Designing an antibody Fv against the phosphocarrier protein HPr

The target is HPr from Bacillaceae, a small phosphocarrier protein of the bacterial sugar phosphotransferase system. The site is mostly helical, a strip of hydrophobic side chains bordered by glutamates and lysines.

Target sequence: MLEKKITVNNTTGIHARPATKLTTTASKFQSEVQIEYAGRVVNVKSIMGVMSLGVPGGAEVIVRVTGVDEEETLVEMLKLFEDNFGE

Starting Fv: VH: EVQLVQSGAEVKKPGESLKISCKGSGYDFKYFYSGWVRQMPGKGLEWMGIIVQVLDVTRYSPSFQGQVTISADKSISTAYLQWSSLKASDTAMYYCARRDAGPGVNYGFDYWGQGTLVTVSS VL: QSVLTQPPSVSGAPGQRVTISCTGSSSNIGGGEDVHWYQQLPGTAPKLLIYGNSNRASGVPDRFSGSKSGTSASLAITGLQSEDEADYYCQSDEVGTKLIVFGGGTKLTVL

This is the structural model for those sequences.
Amino acid sequence: MLEKKITVNNTTGIHARPATKLTTTASKFQSEVQIEYAGRVVNVKSIMGVMSLGVPGGAEVIVRVTGVDEEETLVEMLKLFEDNFGE
Amino acid sequence: EVQLVQSGAEVKKPGESLKISCKGSGYDFKYFYSGWVRQMPGKGLEWMGIIVQVLDVTRYSPSFQGQVTISADKSISTAYLQWSSLKASDTAMYYCARRDAGPGVNYGFDYWGQGTLVTVSS
Amino acid sequence: QSVLTQPPSVSGAPGQRVTISCTGSSSNIGGGEDVHWYQQLPGTAPKLLIYGNSNRASGVPDRFSGSKSGTSASLAITGLQSEDEADYYCQSDEVGTKLIVFGGGTKLTVL
Repeated sequence: MLEKKITVNNTTGIHARPATKLTTTASKFQSEVQIEYAGRVVNVKSIMGVMSLGVPGGAEVIVRVTGVDEEETLVEMLKLFEDNFGE
Repeated sequence: EVQLVQSGAEVKKPGESLKISCKGSGYDFKYFYSGWVRQMPGKGLEWMGIIVQVLDVTRYSPSFQGQVTISADKSISTAYLQWSSLKASDTAMYYCARRDAGPGVNYGFDYWGQGTLVTVSS
Repeated sequence: QSVLTQPPSVSGAPGQRVTISCTGSSSNIGGGEDVHWYQQLPGTAPKLLIYGNSNRASGVPDRFSGSKSGTSASLAITGLQSEDEADYYCQSDEVGTKLIVFGGGTKLTVL
């Protein structure tokens, strides 16, 4: 299990389009992916779960990854946050 | 273009410390693996360890665990291999190599440094 | 600790075909881990030839090909040229631990 604290830099936070990018990217990997925000934890492979967090721009989240490809998975998750989900 | 440039050859005595470097350019260094490989004179390639720079996670071959330290400085795109106390048996060529972390496929070590020759003798 | 076994040497005449074997076990190749191949010309750093069992790296000619079956992999070189004289290494991962494993290397001599 690996985890990383990450800031959501895009101004609108994790809305439908970022949630879709997170979910589709995470689904390419075998590892389980979770996001924690404000004490709530959701499965990133569930778009409904991600949307339910209501993460605003500038918020800090914790991404947790567990599995055989956890290193590669976490690296790709970090790239999405750095790229502001293509926005 | 992608390049890995290693620090120059070293001539050392047993018991001395050493830190050699591998500077990556032409790619976003922090999102790749950097691996270290030893080649003793006339021998094959031996994997020593690997670092995922952005995660600051290291993994060592059992043969090298506790014998060397692998680290990186992301701000200058440089990976390091370090000994606290060299032995004559550390005389070898040392290569760094990068590995992409693409989804679903292990891409192998696609770019290699030129090597750093370390000679340890009295 | 798992090992990948390669013949110490192979030879062939110019224009001919040679193959280099890489024999693993269920703890690496046979467990579904990919095989990569590297060429090391005399006095130079290794260079990636084949990744993911059968994919040629950029700039590698078609006469180099890789395959994997069961617990083993093979590198084939057709149209053998004098510049192909080098050491060749296979590489895979250990299942579960993700430890990186190199074969012992094969010296190719072009006669």

All structures and binding effects here are computed, not measured. Numbering is sequential along each chain; binder residues carry VH or VL, and the rest belong to HPr.

At the start, VH Tyr31, VH Val54 and VH Leu55 cover the strip formed by Leu74, Val75 and Leu78. Around it, VH Lys30 pairs with Glu82, VH Arg59 pairs with Glu71, and VH Tyr33 hydrogen-bonds to Glu71 and Glu72. Each variant is compared with the parent sequence, the best design up to that point.

The first variant combines VH Tyr31→Glu and VH Ala101→Asn. The tyrosine lies against Val75, Lys79 and Glu82, hydrogen-bonding to the last, and the alanine touches Glu72. Were the binder to take on both, the predicted result would be a large loss of binding. No reliable bound structure emerges, perhaps because a carboxylate replaces a ring between a valine and another acid.

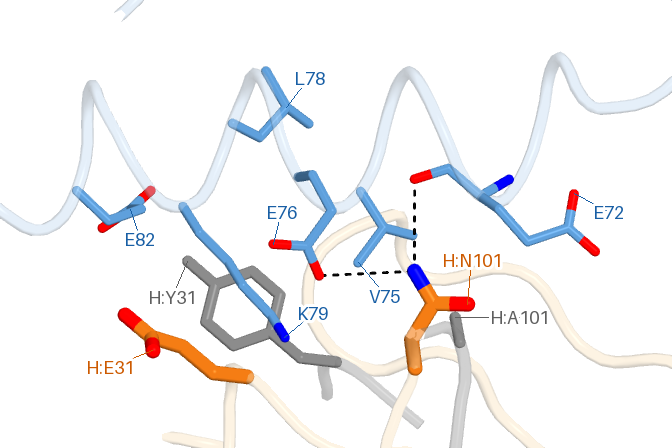
VH Tyr31→Glu and VH Ala101→Asn near Glu72, Val75 and Glu82, with old side chains gray, new ones orange and target residues blue. Only one of the repeated predictions is pictured each time, with dashes for its possible hydrogen bonds; the discussion ignores those that don't recur across predictions.

Next come VH Lys30→Tyr, VH Ala101→Ser and VL Lys98→Tyr, at residues that respectively pair with Glu82, touch Glu72 and graze Val68. Predicted binding, given these changes, drops sharply. The Fv cannot be placed with confidence; removing two lysines may be costly against so acidic a surface.

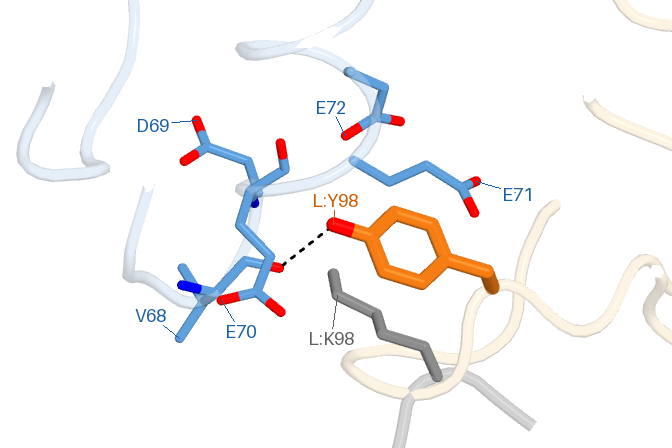
VL Lys98→Tyr beside target residues Val68 to Glu72.

Consider VH Tyr31→Phe with VH Ala101→Ile, at the ring over Val75, Lys79 and Glu82 and the methyl beside Glu72. The pair improves predicted binding and enters the parent sequence. The phenylalanine gives up the hydrogen bond but adds Leu78 to its contacts, while the isoleucine reaches Val75 as well as Glu72. Fuller burial of the hydrophobic strip is the likely gain, though the credit cannot be divided.

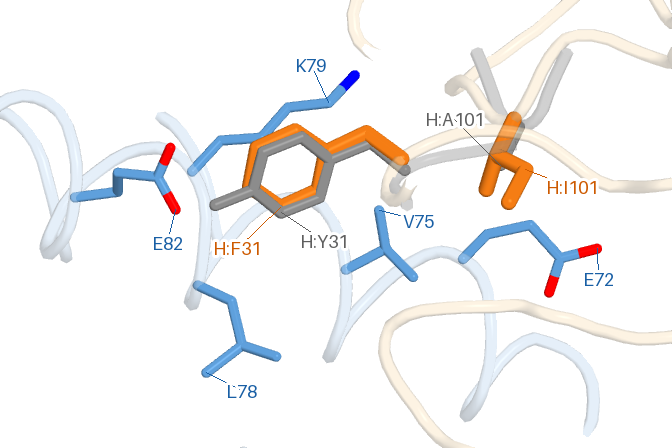
VH Tyr31→Phe and VH Ala101→Ile with Glu72, Val75, Leu78, Lys79 and Glu82.

VH Leu55→Met alters a contact with Glu71, Leu74 and Val75, and VH Ile101→Thr one with Glu72 and Val75. Were the binder to adopt both, it would be expected to bind far less well. Both new residues keep the same partners, so the contacts do not explain the loss.

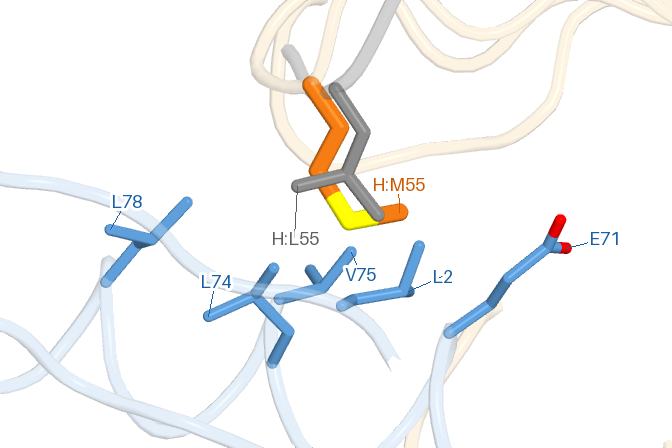
VH Leu55→Met among Glu71, Leu74 and Val75.

VH Phe31→Asp replaces the ring spanning Val75, Leu78, Lys79 and Glu82, while VH Leu55→Met again replaces the leucine on Glu71, Leu74 and Val75. Modelled binding, given this pair, falls steeply, and no dependable complex is found. Aspartate probably covers the strip poorly and repels Glu82, though the methionine may contribute.

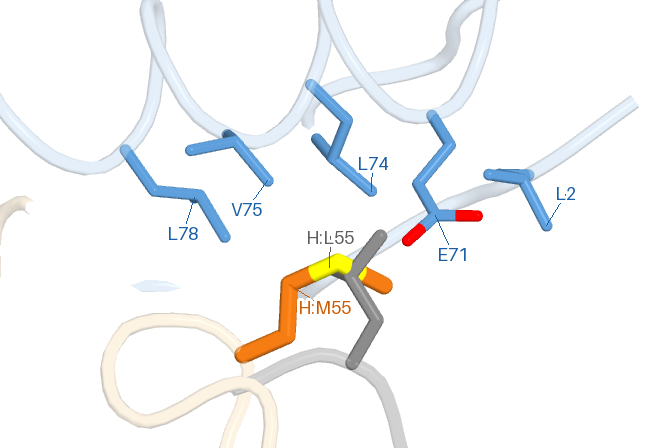
VH Leu55→Met with Leu2, Glu71, Leu74, Val75 and Leu78.

Take VH Leu55→Val, shortening that same leucine, with VH Gly102→Asn, where the glycine only brushes Glu72. These tend to leave predicted binding alone, and the parent sequence stands. The valine holds Leu74 and Val75 but releases Glu71, and the asparagine finds no steady partner. VH Val57 now settles against Leu2 and Glu71, which may compensate.

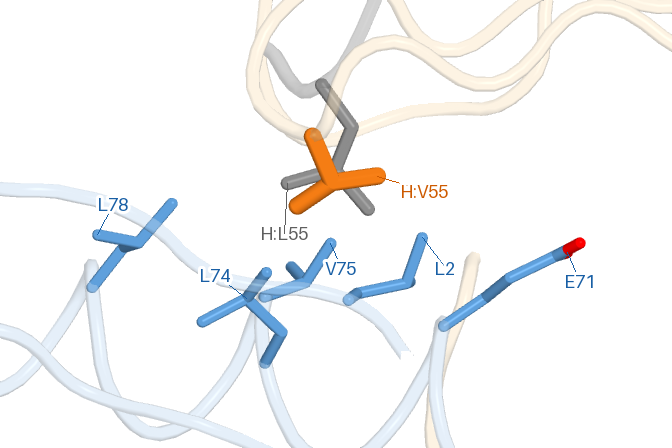
VH Leu55→Val near Leu2, Glu71, Leu74 and Val75.

VH Phe31→Gln exchanges the ring on the strip for an amide, and VH Val57→His enlarges a residue lightly touching Leu2 and Glu71. With both in place, the computed result would be much weaker binding. The binding geometry is uncertain, but glutamine is plausibly too polar a cover for Val75 and Leu78.

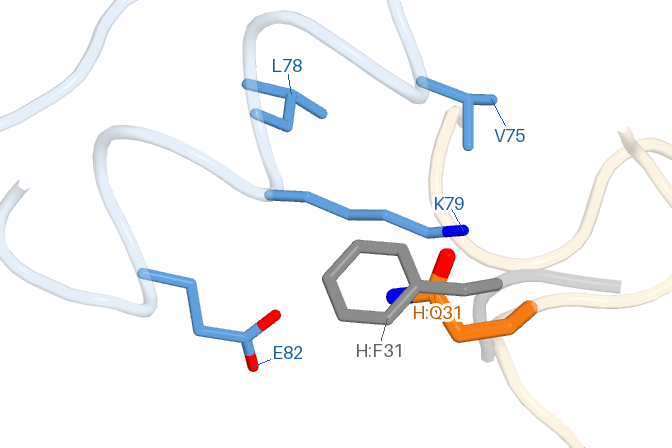
VH Phe31→Gln facing Val75, Leu78, Lys79 and Glu82.

Another variant replaces that ring through VH Phe31→Arg, alongside VH Val52→Ile and VL Lys98→Glu. The valine grazes Glu71 and Val75; in this parent sequence the lysine hydrogen-bonds to the Val68 backbone and pairs with Glu72. Predicted binding, given all three, drops heavily, leaving no trustworthy pose. Losing the ring and reversing a charge beside Glu72 are both credible causes.

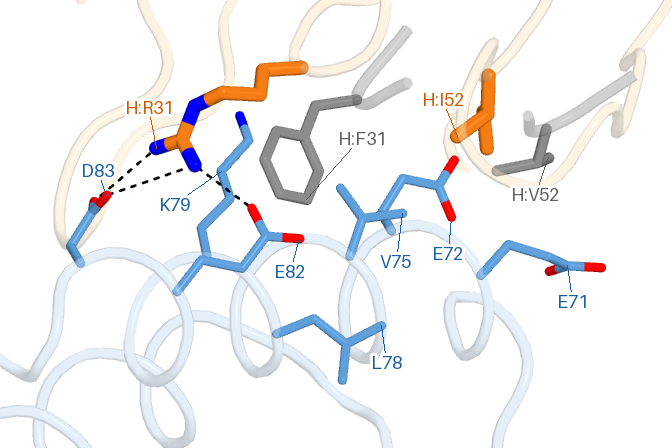
VH Phe31→Arg and VH Val52→Ile with Glu71, Val75, Leu78 and Glu82.

Consider VH Phe31→Tyr, VH Tyr33→Phe and VL Lys98→Phe, which affect the ring on the strip, the hydrogen bonds to Glu71 and Glu72, and the links to Val68 and Glu72, respectively. Together they greatly worsen computed binding, and the Fv has no convincing placement. Since the starting complex accommodates VH Tyr31, suspicion falls on the loss of polar partners for the glutamates.

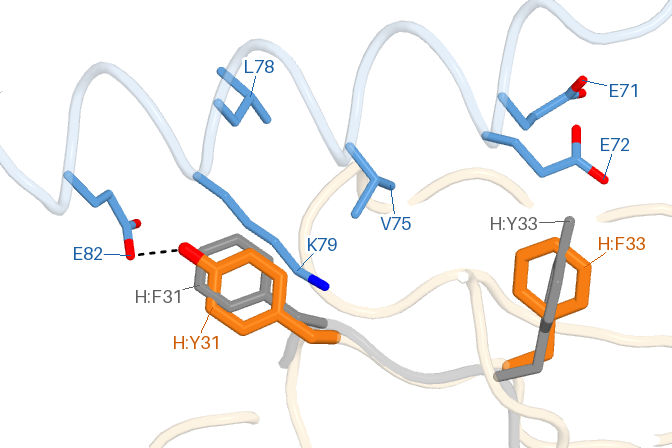
VH Phe31→Tyr and VH Tyr33→Phe with Glu71, Glu72, Val75 and Glu82.

VH Phe31→Leu and VH Gly102→Leu replace the ring over Val75 and Leu78 and the glycine near Glu72. Were the binder to carry both, a large loss of binding would be predicted. No clear bound arrangement results. Hydrophobicity alone may not substitute for a broad ring, or the loop may lack room for leucine at VH position 102.

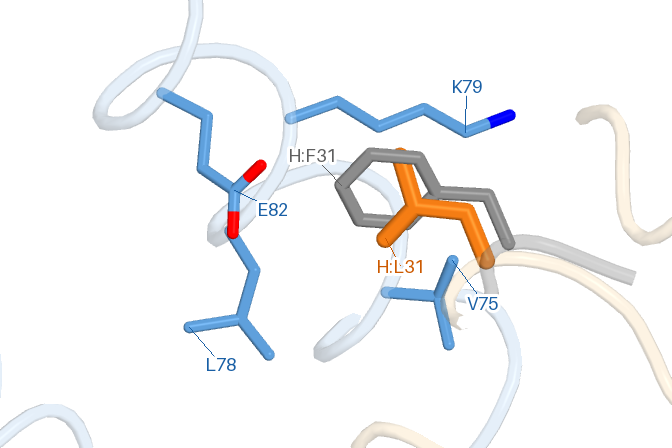
VH Phe31→Leu beside Val75, Leu78, Lys79 and Glu82.

VH Val52→Ile extends a residue just reaching Glu71 and Val75, while VH Asn106→Ser alters one with no lasting target contact. Predicted binding, given these two, rises, and both join the parent sequence. The isoleucine only skims Val75, the serine has no steady partner, and VH Ile101 gains contact with Glu71. The direct contacts explain little; a subtle adjustment of the loops is possible.

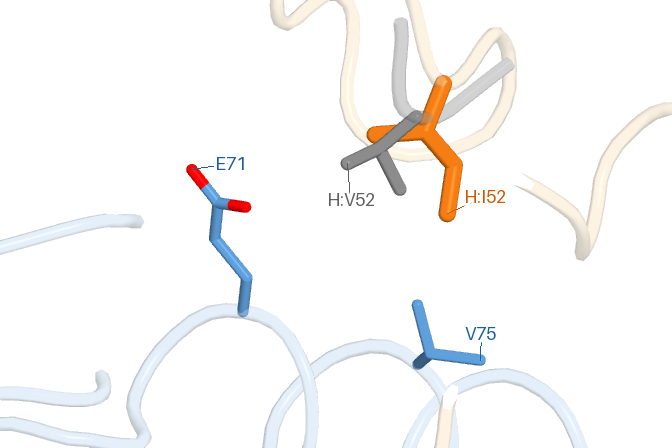
VH Val52→Ile near Glu71 and Val75.

Now take VH Gln53→Pro, VH Ile101→Thr and VL Leu99→Asp, where only the isoleucine has steady contacts, with Glu71, Glu72 and Val75. This set improves modelled binding and is carried forward. The threonine retains Glu72 and Val75, and the other two remain without steady partners. VH Tyr33 gains packing against Glu71 and Glu72 and a hydrogen bond to Glu72. Proline might help by stiffening its loop. Threonine also appeared in a much poorer variant with VH Leu55→Met, so either the methionine was responsible there or context matters.

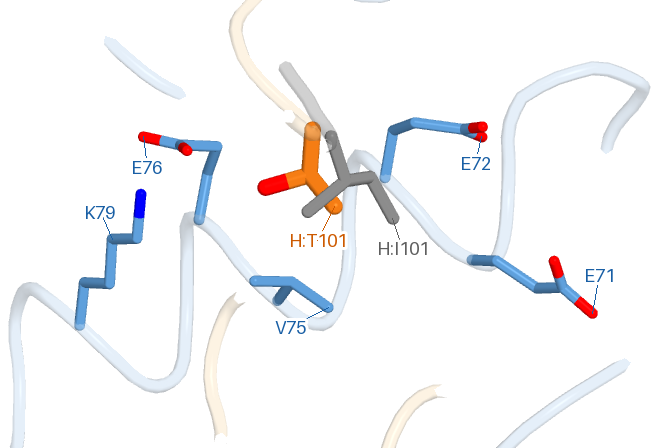
VH Ile101→Thr with Glu71, Glu72 and Val75.

VH Phe31→Asn and VH Thr101→Asp change the ring on the strip and the threonine on Glu72 and Val75. Were the binder to accept these, its predicted binding would be far weaker. The asparagine keeps Val75 and Lys79 but loses Leu78 and Glu82. The aspartate leaves Val75 and puts its charge beside Glu72, while VH Tyr33 loses its recent gains. Repulsion and poorer coverage probably act together.

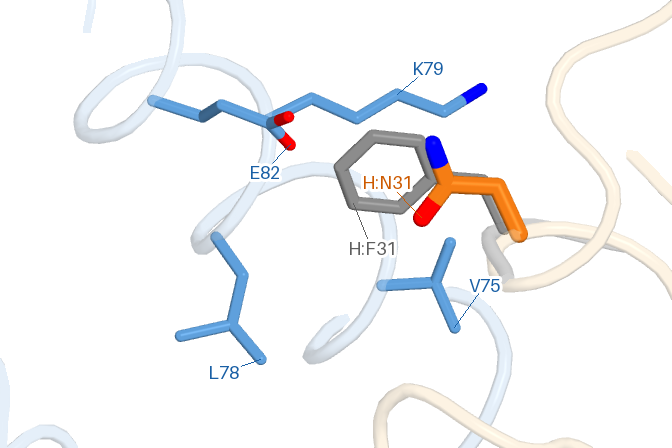
VH Phe31→Asn opposite Val75, Leu78, Lys79 and Glu82.

VH Val57→Ile enlarges the valine that brushes Leu2 and Glu71, and VL Asn55→Tyr changes a residue without steady contacts. Computed binding, given both, stays about level, so neither is kept. The isoleucine rests against Leu2 and Glu71, but VH Tyr33 loses its packing on Glu71 and VH Asp56 loses a salt bridge to Lys4. These effects may cancel.

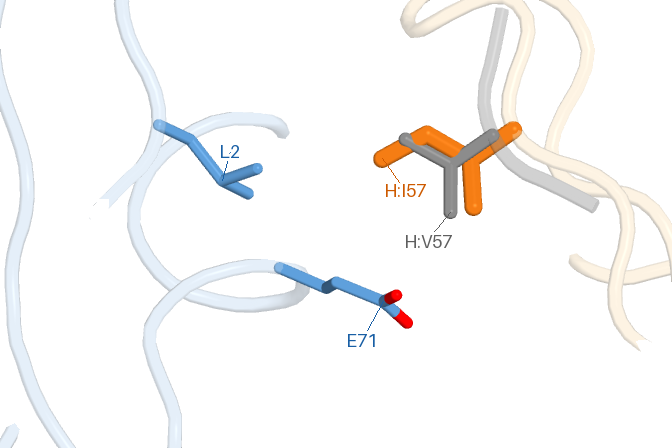
VH Val57→Ile beside Leu2 and Glu71.

Consider VH Phe31→Ile, VH Leu55→Ile and VH Asp56→Thr, involving two residues on the strip and the partner of Lys4. They worsen predicted binding greatly. VH Ile55 keeps the leucine's partners, but VH Ile31 misses Leu78 and Glu82, the threonine hardly reaches Lys4, and VH Val54 loses its backbone hydrogen bond to that lysine. The grip on both helix and neighbouring strand seems to suffer.

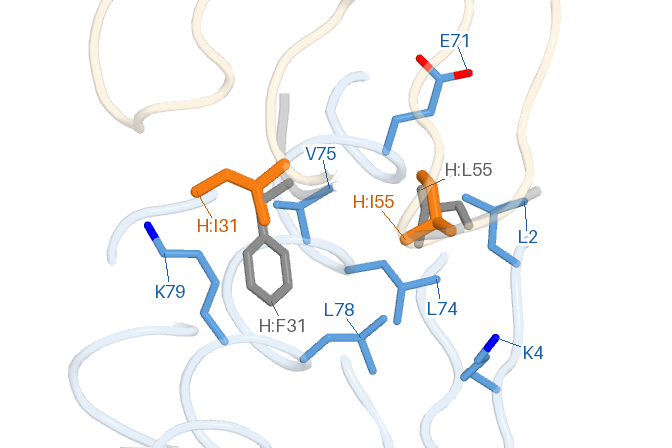
VH Leu55→Ile and VH Phe31→Ile with Lys4, Leu74, Val75, Leu78 and Lys79.

VH Asp28→Leu removes a negative charge near Glu82, and VH Ile52→Pro replaces a side chain now resting on Val75. Were both adopted, the expected result would be a major loss of binding. The leucine makes no stable contact, the proline only grazes Val75, and the VH Asp56 bridge to Lys4 disappears, although VH Arg59 gains packing on Glu71. Proline here may distort CDR-H2, outweighing any relief of repulsion.

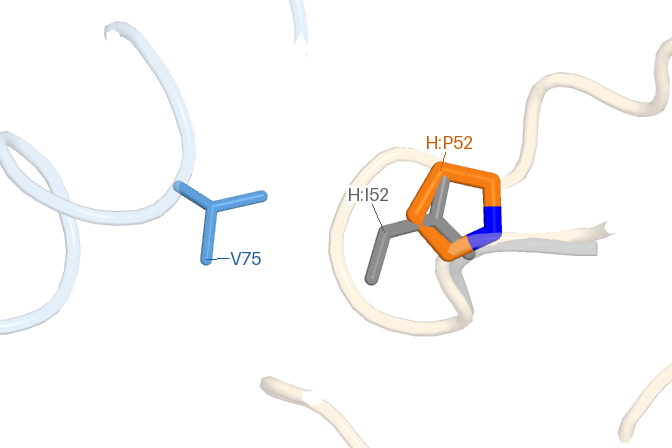
VH Ile52→Pro next to Val75.

VL Ser54→Asn and VL Asn55→Tyr alter CDR-L2 residues with no persistent hold on HPr. Predicted binding, given the pair, is about unchanged, and the parent sequence stays. Neither new residue engages the target. The VH Asp56 bridge to Lys4 is lost, suggesting that it is dispensable.

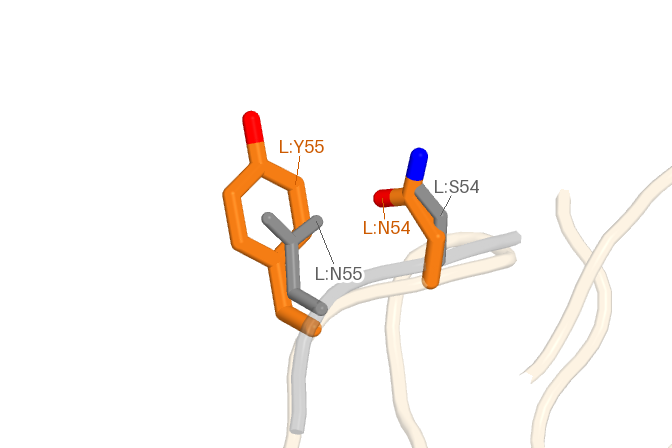
VL Ser54→Asn and VL Asn55→Tyr, with no target residue close enough to draw.

Take VH Thr58→Ile with VH Asp100→Arg, also at positions lacking steady contacts. They tend to leave modelled binding as it is and are not retained. Neither finds a partner, and VH Val54 loses its contacts with Lys4 and Val75. Added positive charge apparently offers little without an acid to pair with.

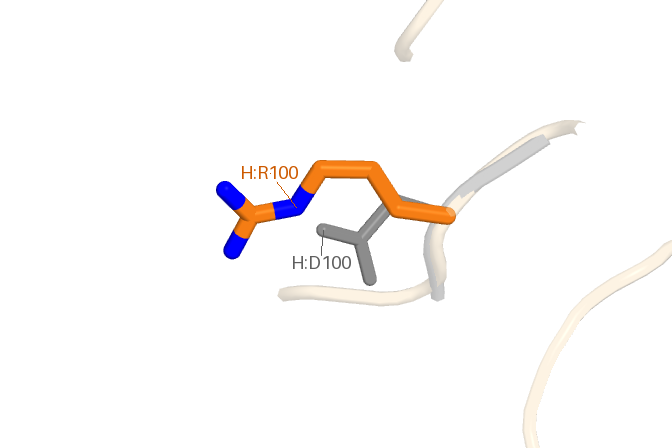
VH Asp100→Arg, with no target residue near enough to show.

The best design therefore carries VH Tyr31→Phe, VH Val52→Ile, VH Gln53→Pro, VH Ala101→Thr, VH Asn106→Ser and VL Leu99→Asp. It is predicted to bind far better than the start, with a confidently modelled interface.

Final Fv: VH: EVQLVQSGAEVKKPGESLKISCKGSGYDFKFFYSGWVRQMPGKGLEWMGIIIPVLDVTRYSPSFQGQVTISADKSISTAYLQWSSLKASDTAMYYCARRDTGPGVSYGFDYWGQGTLVTVSS VL: QSVLTQPPSVSGAPGQRVTISCTGSSSNIGGGEDVHWYQQLPGTAPKLLIYGNSNRASGVPDRFSGSKSGTSASLAITGLQSEDEADYYCQSDEVGTKDIVFGGGTKLTVL

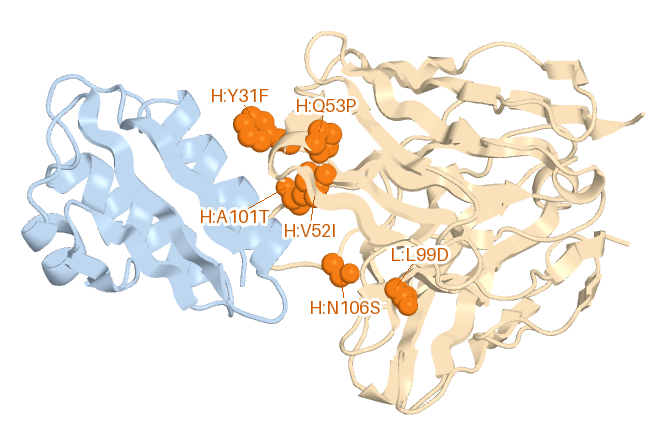
The final complex, with HPr pale blue, the Fv pale orange and side chains that differ from the start as orange spheres.

The predictions favor hydrophobic cover for Leu74, Val75 and Leu78, supplied by VH Phe31, VH Ile52, VH Val54 and VH Leu55. Every variant that replaces the phenylalanine fares far worse, although each also carries other changes. VH position 101 accommodates isoleucine or threonine, branched side chains that reach both Glu72 and Val75, while VH Pro103 rests on Lys28 and Phe29.

Around the strip, they favor complementary polar partners: VH Tyr33 for Glu71 and Glu72, VH Arg59 for Glu71, and VH Lys30 for Glu82. They argue against charged or nonaromatic residues at VH position 31, an acid at VH position 101, proline at VH position 52, possibly methionine at VH position 55, and removal of the lysines and hydroxyl that meet the target's glutamates.